Interviewer: What chemical problem does this site pose for a binder?

Designer: The target, a 4-fold beta flower domain-containing protein from Chloroflexota, presents greasy and aromatic side chains among loops rich in acids and glycine. A binder has to cover the nonpolar patches while satisfying nearby charges and exposed backbone. All structures and effects on binding here are computational judgments from a modelled interface, not measurements.

Interviewer: The target sequence is MRGLIDRKGEQIGYFVGDKLYTMDGEYTGRLEGEYIVNLAGERVWRVVGQGVYSLDQSETIGYISGAPLEHDD

Our first baseline is a helical, 80-residue minibinder: HKTKRQIAKEVVEKNREDLERIGRKLGLSEEDIKYFKAGFAHMLVPSPDAAERFVNNLDIPEKDKETLRKIVEEYRRAVQ

This is the structural model for those sequences.
Amino acid sequence: MRGLIDRKGEQIGYFVGDKLYTMDGEYTGRLEGEYIVNLAGERVWRVVGQGVYSLDQSETIGYISGAPLEHDD
Amino acid sequence: HKTKRQIAKEVVEKNREDLERIGRKLGLSEEDIKYFKAGFAHMLVPSPDAAERFVNNLDIPEKDKETLRKIVEEYRRAVQ
């Protein structure tokens, strides 16, 4: 599973394919094109490369891990 | 003495064939199957309960969910 990592370097979720899960194991959203959408299909974040941003890109939310996490495995 | 991290890795390695089969059913590439196995081990360590909820929420057949739940239970027993 690839990780969703916040600005503090903490993992806040897991991706399985395009589906996003919380650290508690709950399905909470998915990748749709260049956006992360919630379960209602509403866009909540924008993805540019590996970077994850607020919709207006005024804030950096975090990034999608490109490799397995080493320091907790 | 084994850490929880080492136990999780051993349990995942012992069950690698089932995890890889399920990863392929999820449409994952071989590289992403490696991430799936590593991520499952990572999820087990802080909370096997969270790993079980994750399994319950996967879009896979119930038989495959049962297979993954047995892996979670194997980890639980190993860390007792």

What does the binder substitution F36T do?

Designer: This mutant is predicted to bind more weakly. F36, in helix 2, only grazes the target's M1, yet threonine leaves no reliable binding pose. The ring may support the binder's own fold.

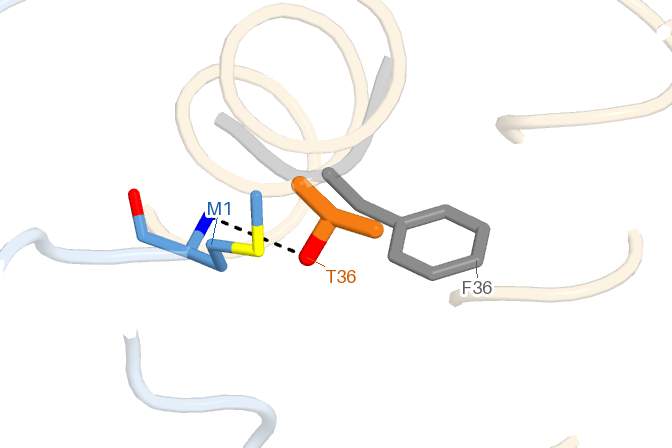
F36T beside target M1, with the old side chain gray, the new one orange and target residues blue. Each close-up shows one of several predicted models, with close polar atoms joined by dashes; the discussion ignores those that don't recur across predictions.

Interviewer: What about R5Y/G39W/H42Q?

Designer: Weaker binding is predicted, with no dependable pose. In the baseline, helix 1's R5 touches target D73, while in helix 2, G39 skims target M1 and Y14, and H42 hydrogen-bonds to Y14. Tryptophan might not fit, but the three effects can't be separated.

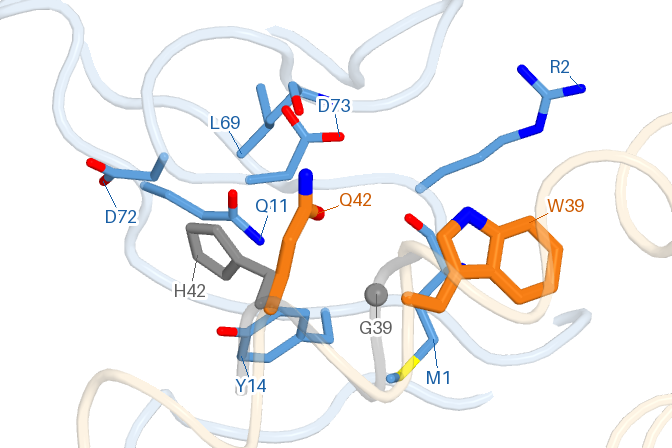
H42Q and G39W, overlaid on the baseline pose, near target M1, Y14 and L69.

Interviewer: And F36N/A38L, both in helix 2?

Designer: That is expected to be a weaker binder, again without a settled pose. The original residues merely brush target M1 and P68, so their contacts explain little.

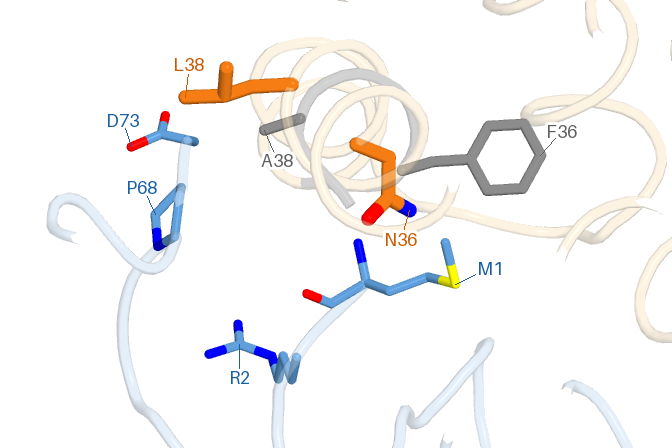
F36N and A38L, overlaid on the baseline pose, near target M1 and P68.

Interviewer: How does P46R fare?

Designer: It is predicted to bind far more tightly and becomes the baseline. Proline at this helix 2 position makes no lasting contact, whereas arginine lies against target M23. Its long aliphatic stem probably covers the methionine, and removing proline may also ease the helix.

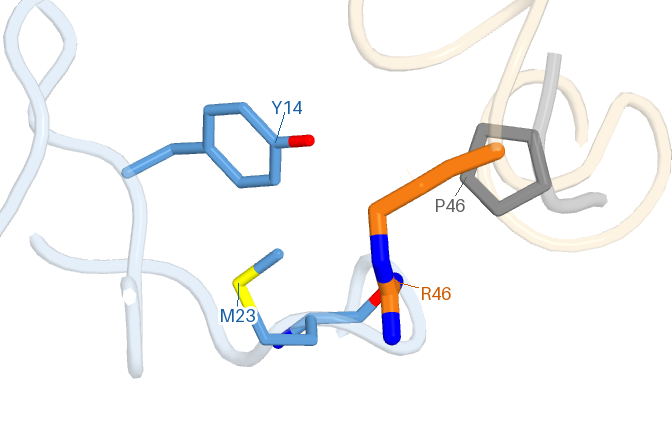
P46R with target Y14 and M23.

Interviewer: Next, K37M/A38E/F54L?

Designer: The mutant is expected to be a stronger binder, so all three carry forward. In helix 2, M37 newly grazes target M1, and E38 skims A67 and P68. In helix 3, L54 keeps phenylalanine's contacts with target M1, Y21 and G25, while binder L58 takes over V16. Leucine may let its neighbor settle closer, though no single substitution can take credit.

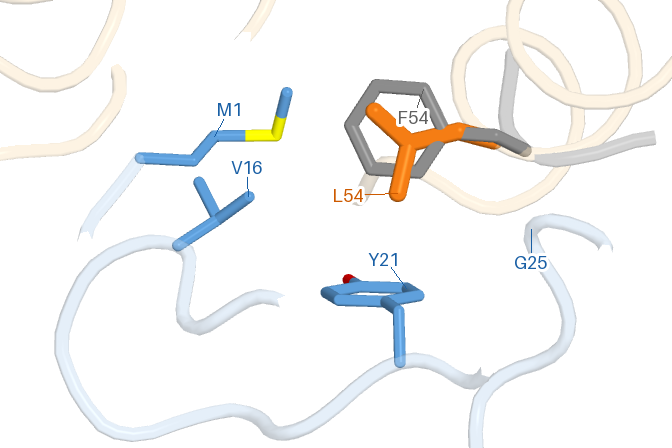
F54L among target M1, V16, Y21 and G25.

Interviewer: What of K4Q/L26I, in helix 1?

Designer: Predicted binding is essentially unchanged, and the baseline stays. I26 sits more firmly on target V16 than leucine does, but Q4 loses a faint touch on target D73, and binder R5 stops packing against E70.

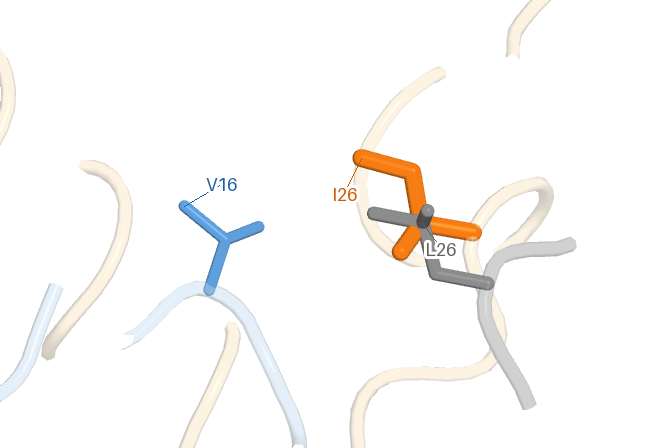
L26I beside target V16.

Interviewer: And T3S/Y35N/H42F?

Designer: It is predicted to bind much more weakly. S3, in the opening loop, lets go of target D73. In helix 2, N35 loses tyrosine's packing on target R2, G66 and A67. F42 shifts to target M1 and M23, forfeiting histidine's hydrogen bonds to Y14 and the L69 backbone. Salt bridges to target R2 and E70 also disappear.

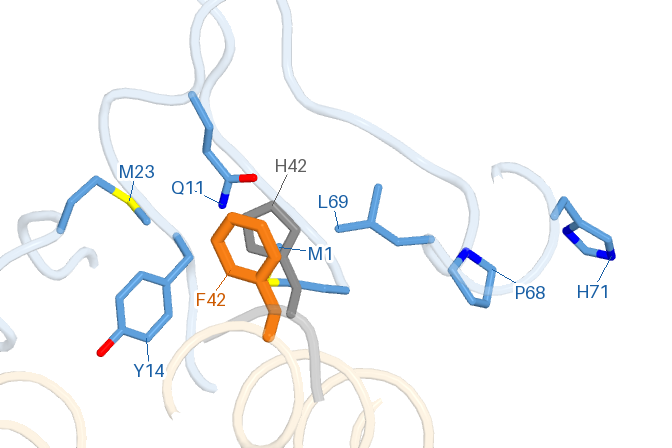
H42F with target M1, Y14, M23 and L69.

Interviewer: What happens with R5K/H42Y/R53H?

Designer: A weaker binder is expected. K5 loses arginine's salt bridge to target E70. Y42 touches target Q11 and Y14 without histidine's hydrogen bonds. H53, in helix 3, rests on target G25 and E26 but drops the bond to D24's backbone. Each gives up a polar link, so any could contribute.

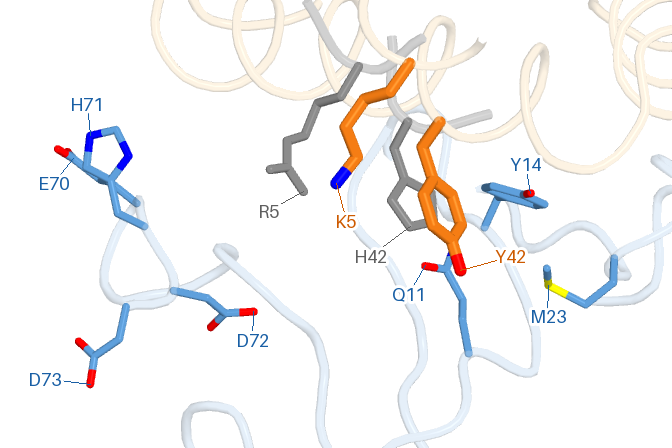
H42Y and R5K near target Q11, Y14 and E70.

Interviewer: How about L26A/M43F?

Designer: The prediction is weaker binding. A26 no longer reaches target V16. F43, in helix 2, trades target M1 for M23 while staying on Y14, and binder H42 loses its hydrogen bond to Y14. A rigid ring may fit here less well than flexible methionine.

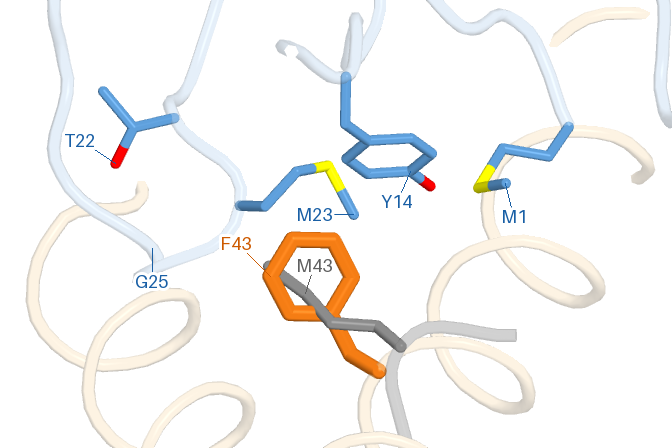
M43F among target M1, Y14 and M23.

Interviewer: And L26W alone?

Designer: It is expected to be a much weaker binder. Tryptophan does press on target V16, but binder L58 loses that residue, and binder Y35 loses A67. I infer that the bulk displaces its neighbors.

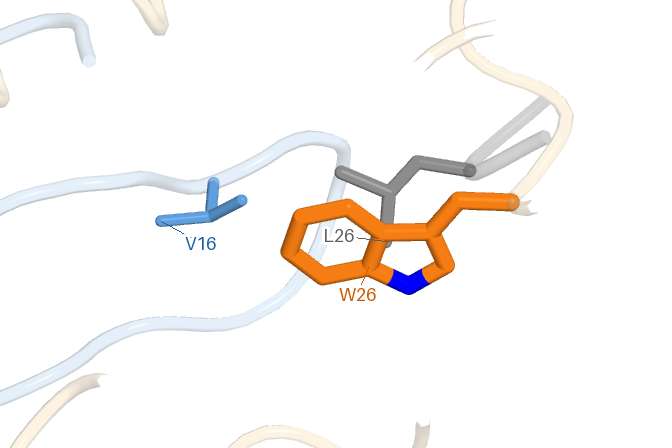
L26W beside target V16.

Interviewer: What does Y35F do?

Designer: It is predicted to bind about as tightly as the baseline, which stays. Phenylalanine keeps the backbone hydrogen bond to target M1 and the packing on M1, R2 and G66, losing only A67. The hydroxyl appears dispensable.

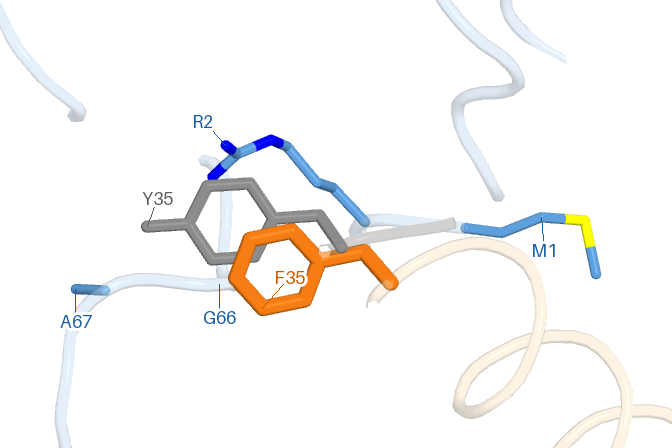
Y35F with target M1, R2, G66 and A67.

Interviewer: Then K4N/Y35L/M43F?

Designer: Far weaker binding is predicted. L35 holds only target M1, N4 leaves D73, and salt bridges to target R2 and E70 vanish, although F43 adds M23. Leucine may be a poor stand-in for a flat ring, but it isn't the only change.

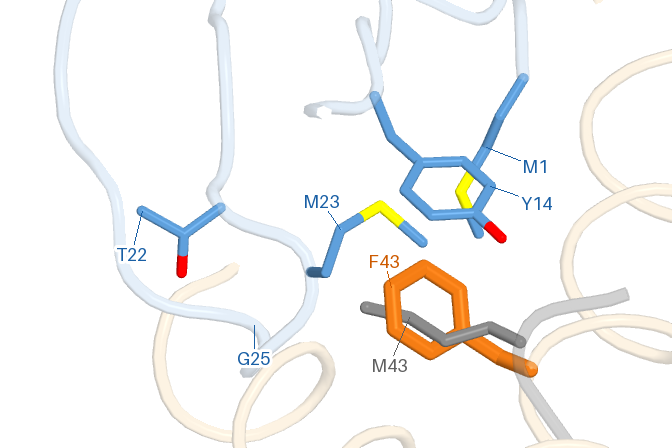
M43F with target M1, Y14 and M23.

Interviewer: And K9R/Y35N?

Designer: This mutant is expected to bind more weakly. R9, in helix 1, loses lysine's slight contact with target E70. N35 keeps target M1 and R2 and hydrogen-bonds to the G66 backbone, but no longer packs on G66 or A67. Binder E31 and D32 both lose their salt bridges to R2, so the ring may help organize this corner.

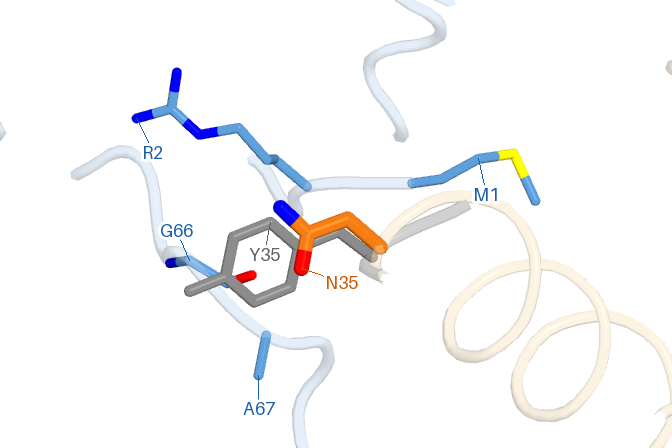
Y35N with target M1, R2, G66 and A67.

Interviewer: What about N57K, in helix 3?

Designer: It is predicted to bind far more weakly. Asparagine hydrogen-bonds to the backbone of target G25, whereas lysine only brushes Y21, G25 and E26. Binder L54 also loses its hold on G25. The short amide seems to pin this loop in a way a long cation cannot, even with an acid nearby.

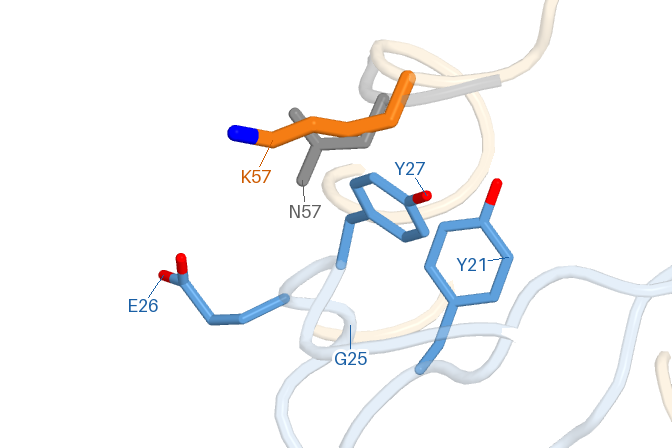
N57K near target Y21, G25 and E26.

Interviewer: And Y35N/H42F as a pair?

Designer: A much weaker binder is expected, so the earlier drop doesn't require T3S. N35 retains just target M1, and F42 moves to M1, Q11 and M23. The new nonpolar contacts apparently can't repay the lost ring packing, hydrogen bonds and salt bridges.

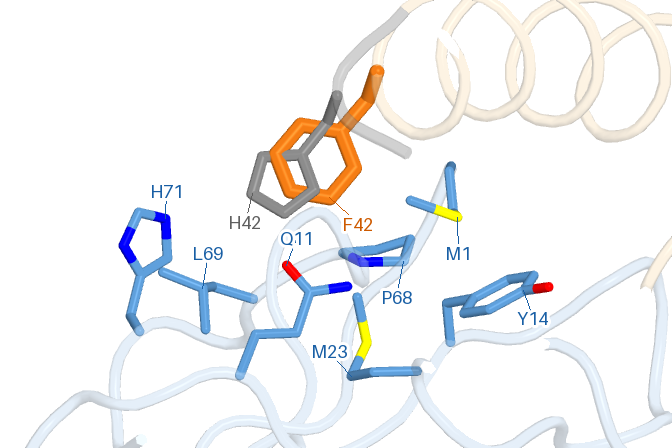
H42F with target M1, Q11, Y14 and M23.

Interviewer: How does L26R/R46N do?

Designer: Predicted binding is far weaker, and no trustworthy pose emerges. The substitutions put a charge near target V16 and shorten the side chain covering target M23. Either could be responsible.

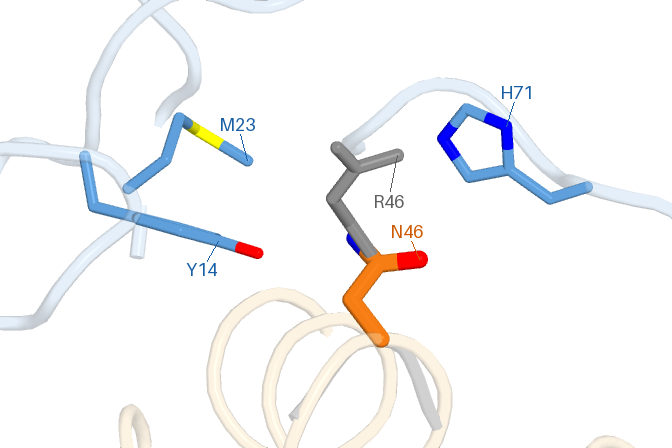
R46N, overlaid on the baseline pose, near target Y14, M23 and H71.

Interviewer: What of K9Y/M43S/R53N?

Designer: It is expected to be a weaker binder. Y9 loses the touch on target E70, and S43 scarcely reaches target M1 and Y14, where methionine packs. N53 preserves the bond to D24's backbone, but binder L54 loses its bond to G25. Lost nonpolar cover is a plausible cause.

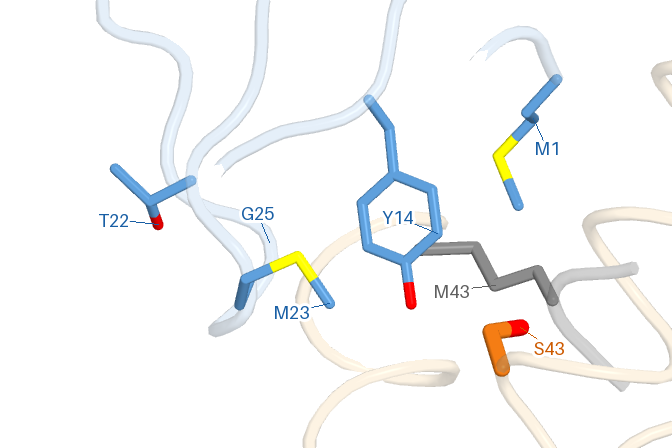
M43S with target M1, Y14 and M23.

Interviewer: And T3Y/F36W/L54Y?

Designer: Much weaker binding is predicted, with no credible pose. In the baseline, T3 touches target D73, F36 meets M1 and V16, and L54 nestles against M1, Y21 and G25. All three grow, so crowding is possible.

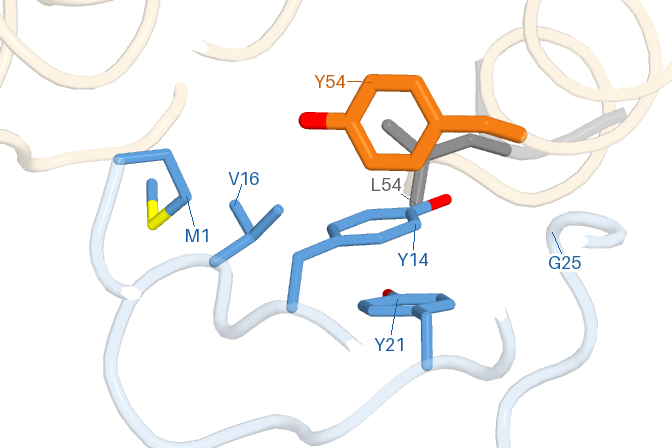
L54Y, overlaid on the baseline pose, among target M1, V16, Y21 and G25.

Interviewer: What does K25V/R46Y do?

Designer: The mutant is predicted to bind more tightly and becomes the baseline. Position 25, in helix 1, makes no steady target contact either way. Y46 covers target M23 as arginine does, while binder Y35 stops packing on M1. Aromatic rings pair well with methionine, but the contacts don't reveal which substitution helps.

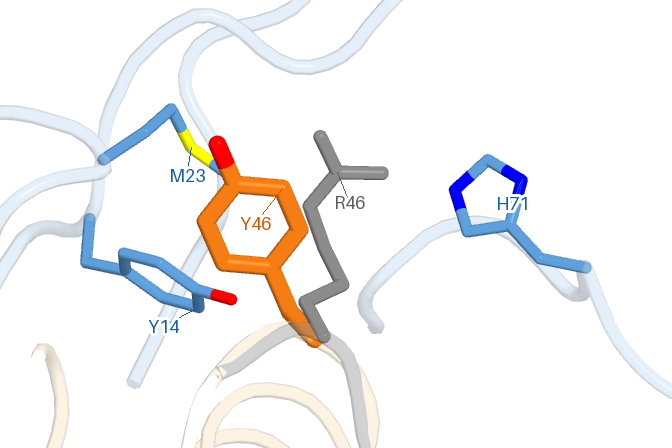
R46Y with target Y14, M23 and H71.

Interviewer: Which design is best overall?

Designer: That one, carrying K25V/K37M/A38E/P46Y/F54L. Its interface is confidently modelled, and it is expected to be a far stronger binder than the start. Its sequence is HKTKRQIAKEVVEKNREDLERIGRVLGLSEEDIKYFMEGFAHMLVYSPDAAERLVNNLDIPEKDKETLRKIVEEYRRAVQ

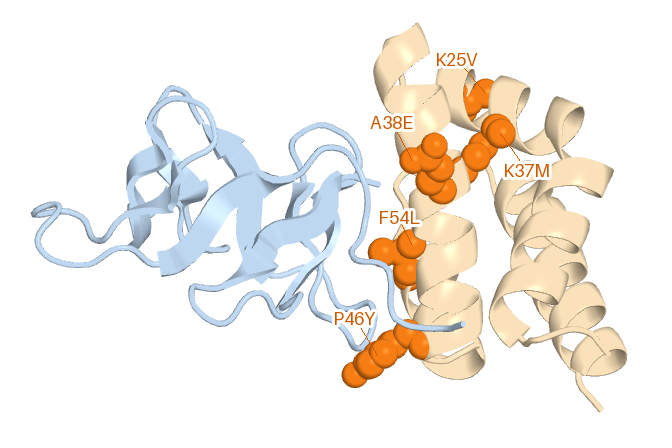
The final complex, with the target pale blue, the binder pale orange and side chains changed from the start as orange spheres.

Interviewer: So what does this target want?

Designer: The predictions favor nonpolar cover with well-placed polar links. At binder position 46, that means arginine or tyrosine over target M23. They favor an aromatic ring at 35 against target R2 and G66, phenylalanine at 36, and F40, M43 and L54 around target M1. Leucine or isoleucine suits 26, beside target V16.

Among polar residues, they favor N57 bonding to target G25's backbone and H42 bonding to target Y14 and L69, although histidine is only ever replaced alongside other changes. The best design also pairs binder E31 and D32 with target R2, and binder R5 with target E70.

They disfavor tryptophan at 26, lysine at 57, threonine at 36 and, less certainly, losing the ring at 35 or trading hydrogen bonds for extra nonpolar contact.